User: What is the target, and where does this nanobody sit on it?

Target: MLINMHGKLPTLNELAAQFGCSARLLNDDFVAEFGGSIYAFITSQRLDEAHEAILQSNVPLKTLAFKLGYAHVNHFITAFRKKYGYPPGSLRKQ

Starting nanobody: QVQLQESGGGLVMTGGSLRLSCAVSGRISSVNYMAWFRQAPGKEREFVSGMEASDDTTYSADSVKDRFTISRDKTKNTVYLQMNSLKPEDTAVYYCAAELIDEDSDDDDDQYIVYWGQGTQVTVSS

Backbone model:
């Protein structure tokens, strides 16, 4: 079960505590099983959630970025483009 | 603000080619990303291809990536979409889009705004 975060990603230590293991072991096991870091996976999942939220609501992009743990909206927009190939604002009708 | 004007659409036979152009004017230095979208009758608008203004990195939808190429001419402030091997499924209104950073915002944060052209019709006949 993912922690409901108010603009913050869980730390690796918080996730490890939730699973009852060390942060180093958790990340090593995740990399071995899935071929990528646990933070990359969490970030990708949160961008999927953002994509759906943008399609279903009028939430300001700055507000959404902050809720997802980005310090600045441009970091969110850049990450979004790298994943989907288009900026999040393009999903909004003008 | 930025103004976008598409051109180059028209009627073409299956297997043919077209080159769309998008003339960009206004606050061009604020343009962050440029892209082409399309909308067929009765369908949602969909992403076709896009380009990062900073380093010309390109992205394309899987359905077109082997047939369509986005490019730009920085000296003319023009973005292009070269469309080859056209199919009837490519029939749509094609829109140019540009994402800008609004430098005139009073807030501490930048604002990102997407501007759209008026669209150009591409019709691919059998």
């Amino acid at each position: 079960m993912l922690i409901n975060m108010h603009g913050k990603l869980p730390t690796l230590n918080e996730l490890a505590a939730q699973f009852g293991c060390s942060a180093r072991l958790l990340n090593d096991d995740f990399v071995a099983e899935f071929g990528g870091s646990i933070y990359a996976f969490i970030t990708s999942q949160r961008l999927d959630e953002a994509h759906e939220a943008i399609l279903q609501s009028n939430v300001p992009l700055k507000t959404l970025a902050f809720k997802l743990g980005y310090a600045h909206v441009n970091h969110f927009i850049t990450a979004f483009r790298k994943k989907y190939g288009y900026p999040p604002g393009s999903l909004r009708k003008q | 603000q930025v103004q976008l004007q598409e051109s180059g659409g028209g009627l073409v036979m299956t297997g043919g080619s077209l080159r769309l152009s998008c003339a960009v004017s206004g606050r061009i230095s604020s343009v962050n990303y440029m892209a082409w979208f399309r909308q067929a009758p009765g369908k949602e608008r969909e992403f076709v291809s896009g380009m990062e203004a900073s380093d010309d990195t390109t992205y394309s939808a899987d359905s077109v990536k082997d047939r369509f190429t986005i490019s730009r001419d920085k000296t003319k402030n023009t973005v292009y979409l070269q469309m080859n091997s056209l199919k009837p499924e490519d029939t749509a209104v094609y829109y140019c889009a540009a994402e800008l950073i609004d430098e005139d915002s009073d807030d501490d944060d930048d604002q990102y705004i997407v501007y759209w052209g008026q669209g150009t019709q591409v019709t691919v006949s059998s």

Model: The target is an AraC-type DNA-binding protein from Pseudomonadota, possibly a single domain. The site spans helices bearing Lys62, Asn74, Ile77 and Arg81, and loops bearing Val73 and Gly85 to Pro87. Numbering is sequential along each chain and follows no antibody scheme. All structures and binding changes here are computed, not measured.

User: What do the nanobody mutations Tyr112Gln and Val114Ser do?

Model: In CDR3, Tyr112 rests against target Val73, Asn74 and Ile77, and Val114 against Gly89 and Ser90. Predicted affinity falls sharply from the starting baseline. No reliable pose emerges, perhaps because both replacements give up nonpolar surface.

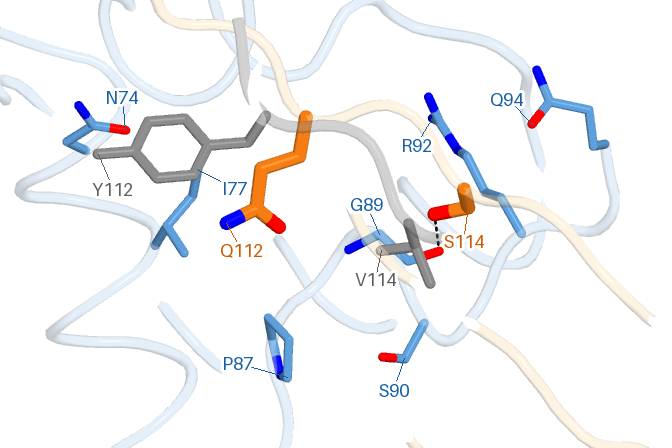
Tyr112Gln and Val114Ser, with old side chains gray, new ones orange, and target residues, including Ile77 and Ser90, blue. Here and below, any dashes link polar atoms that lie close in one sampled model; the text goes by what most predictions agree on, which may be fewer bonds.

User: And Tyr33Gln with Asp107Gln?

Model: Tyr33 in CDR1 contacts target Arg81, Tyr86 and Pro87 and hydrogen-bonds to the Gly85 backbone; Asp107 in CDR3 grazes Lys62. The pair is predicted to weaken binding greatly. The new contacts are uncertain, but losing the well-connected ring is the likelier cause.

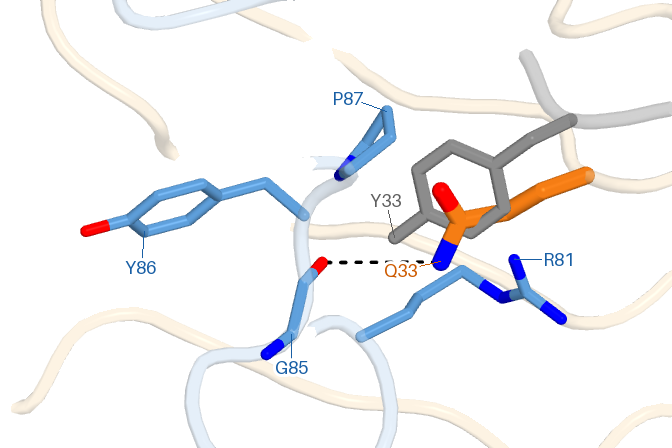
Tyr33Gln beside target Arg81, Gly85, Tyr86 and Pro87.

User: What about Tyr59Met and Asp109Lys?

Model: Tyr59 in CDR2 lies against target Gly85, and Asp109 in CDR3 against Lys62. The predicted effect is negative, with no dependable pose. The added lysine may repel target Lys62, or the missing ring may matter.

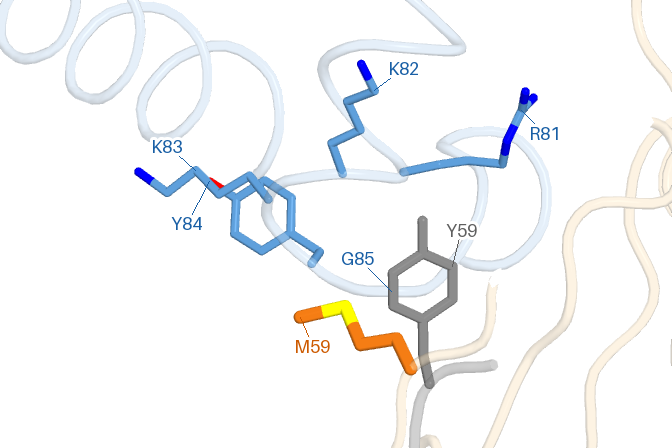
Tyr59Met near target Lys82 and Gly85.

User: How do Ile101Tyr and Ile113Trp fare?

Model: Neither CDR3 isoleucine touches the target consistently. Predicted affinity falls, and placement becomes uncertain. Contacts don't explain this; bulkier rings might distort the loop.

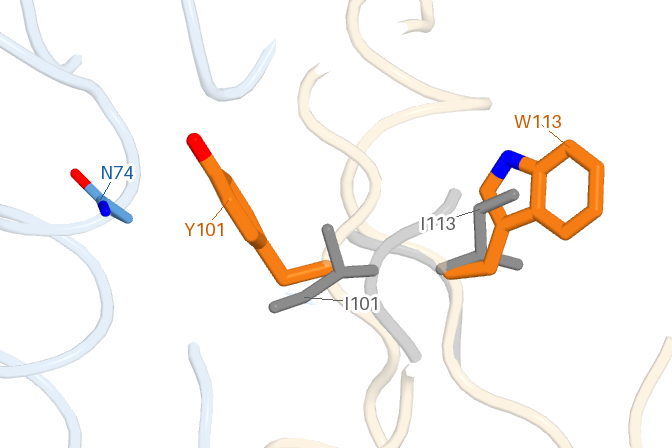
Ile101Tyr and Ile113Trp with target Asn74.

User: Asp109Thr with Tyr112Phe?

Model: Asp109 meets target Lys62, while Tyr112 covers Val73, Asn74 and Ile77. This design is predicted to weaken binding and has no clear pose. The ring survives, so the lost hydroxyl or negative charge could be responsible.

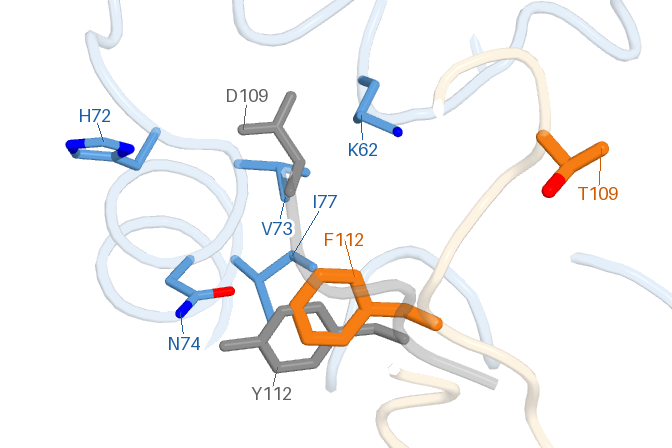
Tyr112Phe and Asp109Thr near target Lys62, Val73 and Ile77.

User: What if Asp110Arg accompanies Tyr112Met?

Model: Asp110 in CDR3 brushes target Val73, part of the patch under Tyr112. Predicted affinity falls steeply. With the pose unresolved, ring loss and charge reversal are both plausible causes.

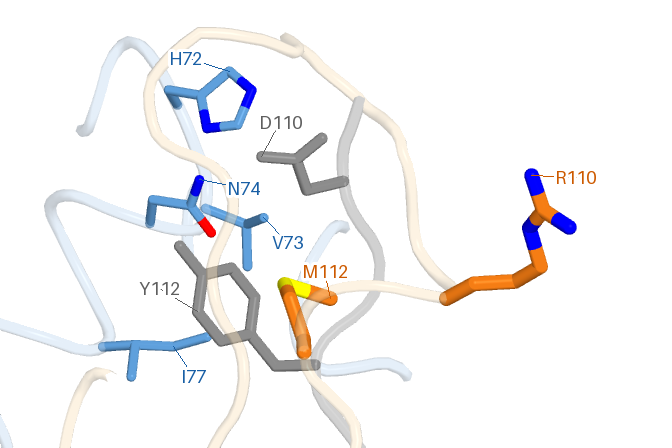
Tyr112Met and Asp110Arg near target His72, Val73 and Asn74.

User: And Glu99Val with Val114Gln?

Model: Glu99 in CDR3 forms a salt bridge with target Arg81 and touches Pro87; Val114 meets Gly89 and Ser90. The predicted effect is strongly negative. No trustworthy pose remains, possibly because valine cannot pair with the arginine's charge, though either mutation could contribute.

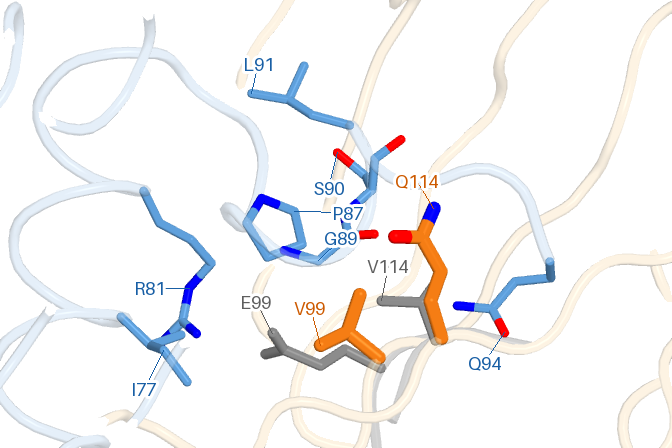
Val114Gln and Glu99Val, overlaid on the baseline pose, near target Arg81, Pro87 and Ser90.

User: What happens with Glu52Tyr, Tyr59Phe and Asp107Leu?

Model: Glu52 in CDR2 also forms a salt bridge with target Arg81, while Tyr59 contacts Gly85 and Asp107 skims Lys62. Predicted affinity falls a long way. The geometry is uncertain, but removing an acidic partner of the arginine is again a suspect.

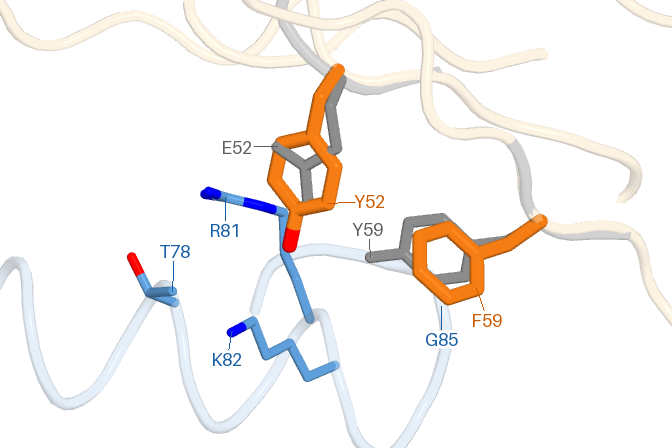
Tyr59Phe and Glu52Tyr, overlaid on the baseline pose, near target Arg81 and Gly85.

User: Asn32Arg, Tyr59Asn and Asp109Ser?

Model: Asn32 in CDR1 lightly touches target Arg81; Tyr59 meets Gly85, and Asp109 meets Lys62. Together they are predicted to weaken binding, leaving no settled pose. Extra positive charge may suit this basic surface poorly, and a ring is lost too.

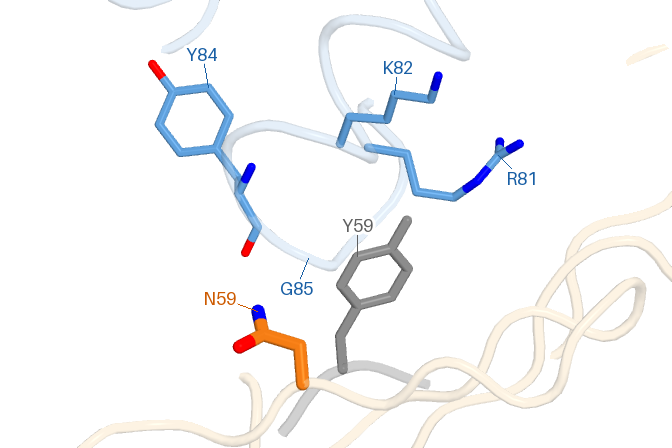
Tyr59Asn near target Arg81, Lys82 and Gly85.

User: How about Tyr59Asp with Tyr112Ser?

Model: These tyrosines cover separate target patches, around Gly85 and Ile77. Predicted affinity falls heavily, and the nanobody cannot be placed reliably. Short polar side chains probably cover neither patch well.

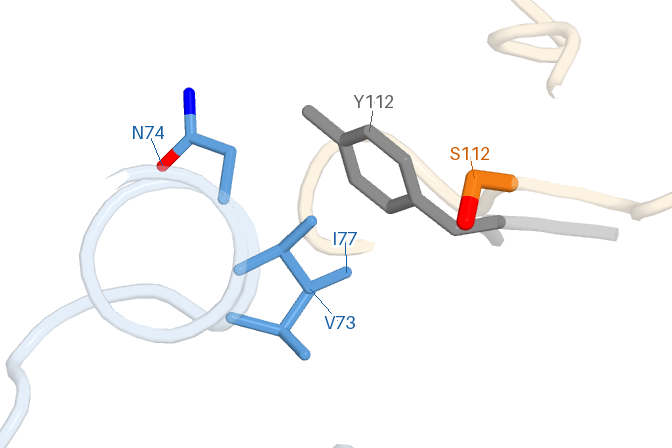
Tyr112Ser, overlaid on the baseline pose, near target Val73, Asn74 and Ile77.

User: And Tyr33Leu with Val114Ala?

Model: Tyr33 sits among target Arg81, Tyr86 and Pro87 and bonds to Gly85; Val114 touches Gly89 and Ser90. The predicted effect is negative. The new contacts are unclear, but leucine's missing hydroxyl and alanine's smaller surface could each matter.

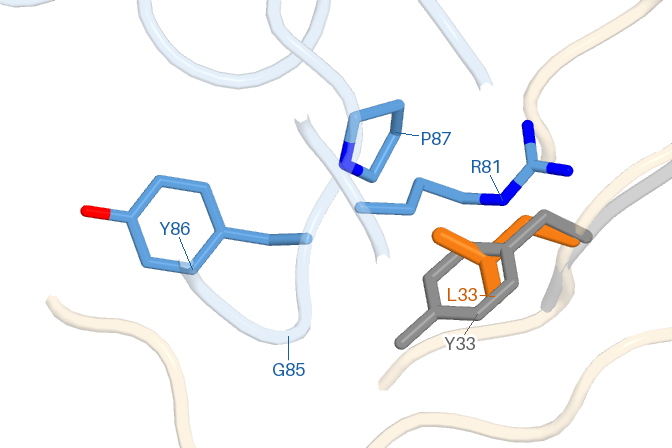
Tyr33Leu, overlaid on the baseline pose, near target Arg81, Gly85 and Pro87.

User: What if Tyr33Leu comes with Glu99Tyr?

Model: Both original residues contact target Arg81 and Pro87. This pairing is predicted to weaken binding severely, with no convincing pose. It likely removes a hydrogen bond and a salt bridge from the same patch.

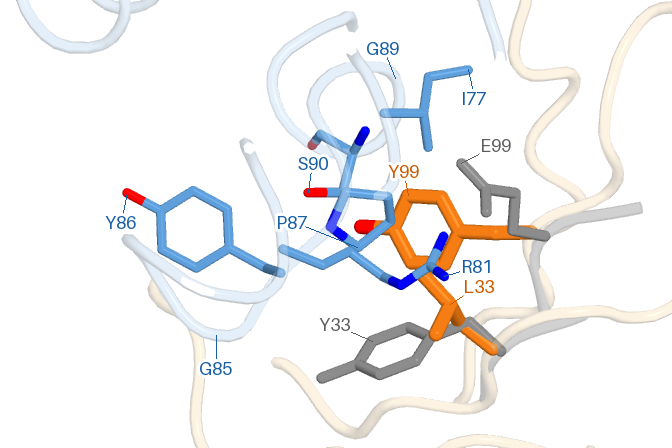
Tyr33Leu and Glu99Tyr, overlaid on the baseline pose, near target Arg81 and Pro87.

User: Tyr112Asn and Val114His?

Model: The originals cover the target patches around Ile77 and Gly89. Predicted affinity falls. The pose is doubtful, and these polar replacements may fit those surfaces less snugly.

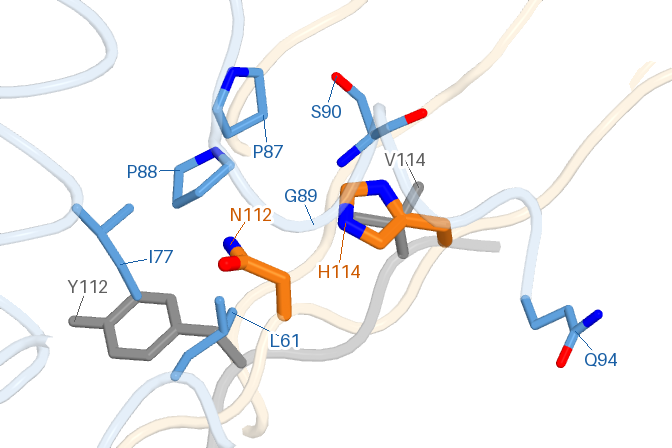
Tyr112Asn and Val114His near target Ile77, Pro87 and Gly89.

User: What do Met34Ala and Asp56Gly do?

Model: Neither Met34 in CDR1 nor Asp56 in CDR2 has a lasting target contact. Predicted affinity rises sharply, making this design the baseline. The new residues make no steady contact either, and binder Asp109 loosens from target Lys62, so contacts don't explain the gain. Smaller residues might let the loops settle differently, but neither mutation can be credited alone.

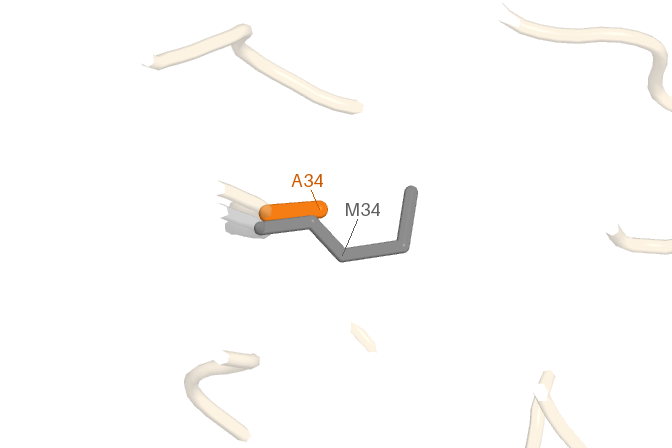
Met34Ala, with no target residue close enough to draw.

User: On that baseline, what about Ser29Arg, Asn32Tyr and Gln111Glu?

Model: Ser29 in CDR1 and Gln111 in CDR3 lack steady contacts, while Asn32 grazes target Arg81. The trio is predicted to strengthen binding and joins the baseline.

Glu111 now rests against target Val73, which binder Tyr112 releases, and binder Asp110 and Tyr112 gain backbone hydrogen bonds to target Asn74. Arg29 makes no steady contact, and Tyr32 only brushes target Arg81. A better-seated CDR3 may explain the gain, though no mutation is isolated.

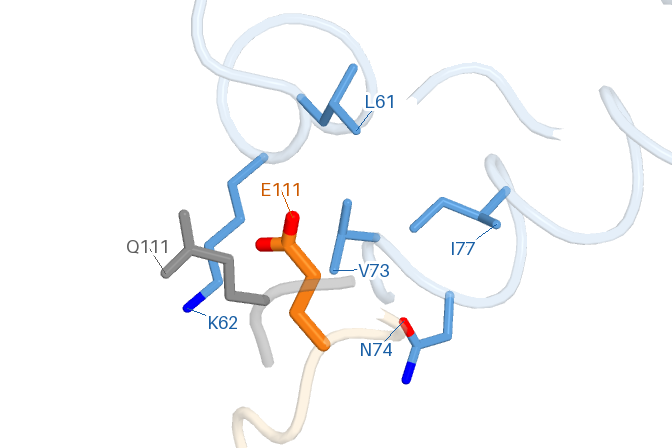
Gln111Glu, with the old binder overlaid on the new pose, near target Lys62, Val73 and Asn74.

User: And Asp109Glu with Glu111Phe?

Model: Asp109 now skims target Lys62 and His72, and Glu111 contacts Val73. The predicted effect is negative, so the baseline stands. Phe111 reaches target Lys62, Val73 and Ile77, while Glu109 has no consistent contact. Losing a negative charge near the lysine may outweigh the ring's broader reach.

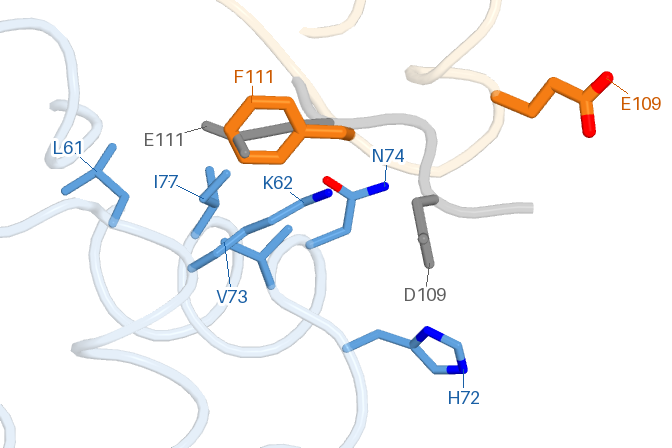
Glu111Phe and Asp109Glu near target Lys62, Val73 and Ile77.

User: How do Tyr32Leu, Tyr33Trp and Tyr59Trp fare?

Model: Tyr32 grazes target Arg81; Tyr33 contacts Arg81, Gly85 and Pro87; Tyr59 meets Lys82 and Gly85. Predicted affinity is essentially unchanged, and the baseline stays.

Leu32 and Trp59 keep their predecessors' contacts. Trp33 lies against target Arg81, Tyr86 and Pro87 and preserves the hydrogen bond to the Gly85 backbone. Elsewhere, binder Glu111 and Val114 gain contact with target Leu61 and Ser90, while binder Phe47 and Glu52 lose packing against Gly85 and Arg81. Tryptophan probably substitutes because it too offers a ring and a hydrogen-bond donor.

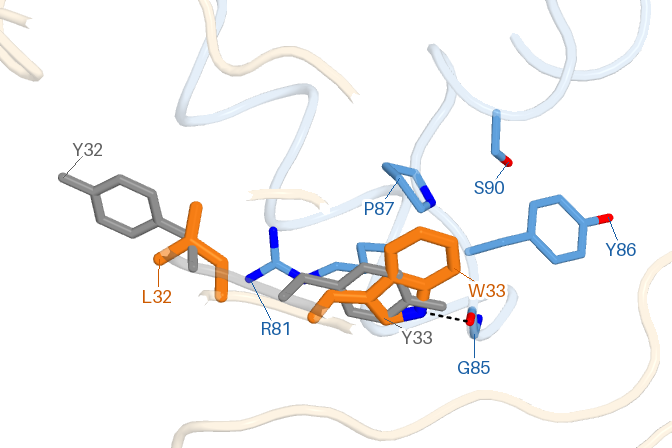
Tyr33Trp and Tyr32Leu near target Arg81, Gly85 and Pro87.

User: Which design is best overall?

Model: The one carrying Ser29Arg, Asn32Tyr, Met34Ala, Asp56Gly and Gln111Glu. Its predicted affinity is far above the start's, and its interface is modelled with moderate confidence.

Final nanobody: QVQLQESGGGLVMTGGSLRLSCAVSGRIRSVYYAAWFRQAPGKEREFVSGMEASDGTTYSADSVKDRFTISRDKTKNTVYLQMNSLKPEDTAVYYCAAELIDEDSDDDDDEYIVYWGQGTQVTVSS

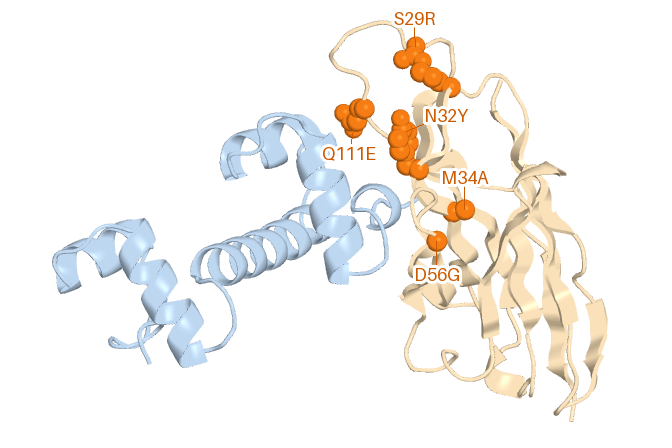
The final complex, with the target pale blue, the binder pale orange and side chains that differ from the start as orange spheres.

User: What does this target want from a binder?

Model: The predictions favor acidic side chains at binder positions 52 and 99, paired with target Arg81. Beside them, they favor an aromatic hydrogen-bond donor at 33 for the target's Gly85 backbone, and tyrosine or tryptophan at 59 over target Lys82 and Gly85.

In CDR3, they favor Glu111 against target Val73, Tyr112 against Asn74 and Ile77, backbone bonds from 110 and 112 to Asn74, and a compact, nonpolar Val114 against Pro87 and Gly89. The nanobody's framework contributes too: aromatic Phe37, Phe47 and Trp116 cover target Gly85, Tyr86, Ser90 and Gln94, while Arg45 bonds to the target's Arg92 backbone. Away from the contacts, small residues at binder positions 34 and 56 are favored as a pair.

The predictions disfavor removing the contact rings or the arginine's acidic partners, putting positive charges at 109 or 110, and enlarging 101 and 113 together. Because every design changes several residues, each single-position preference remains an inference.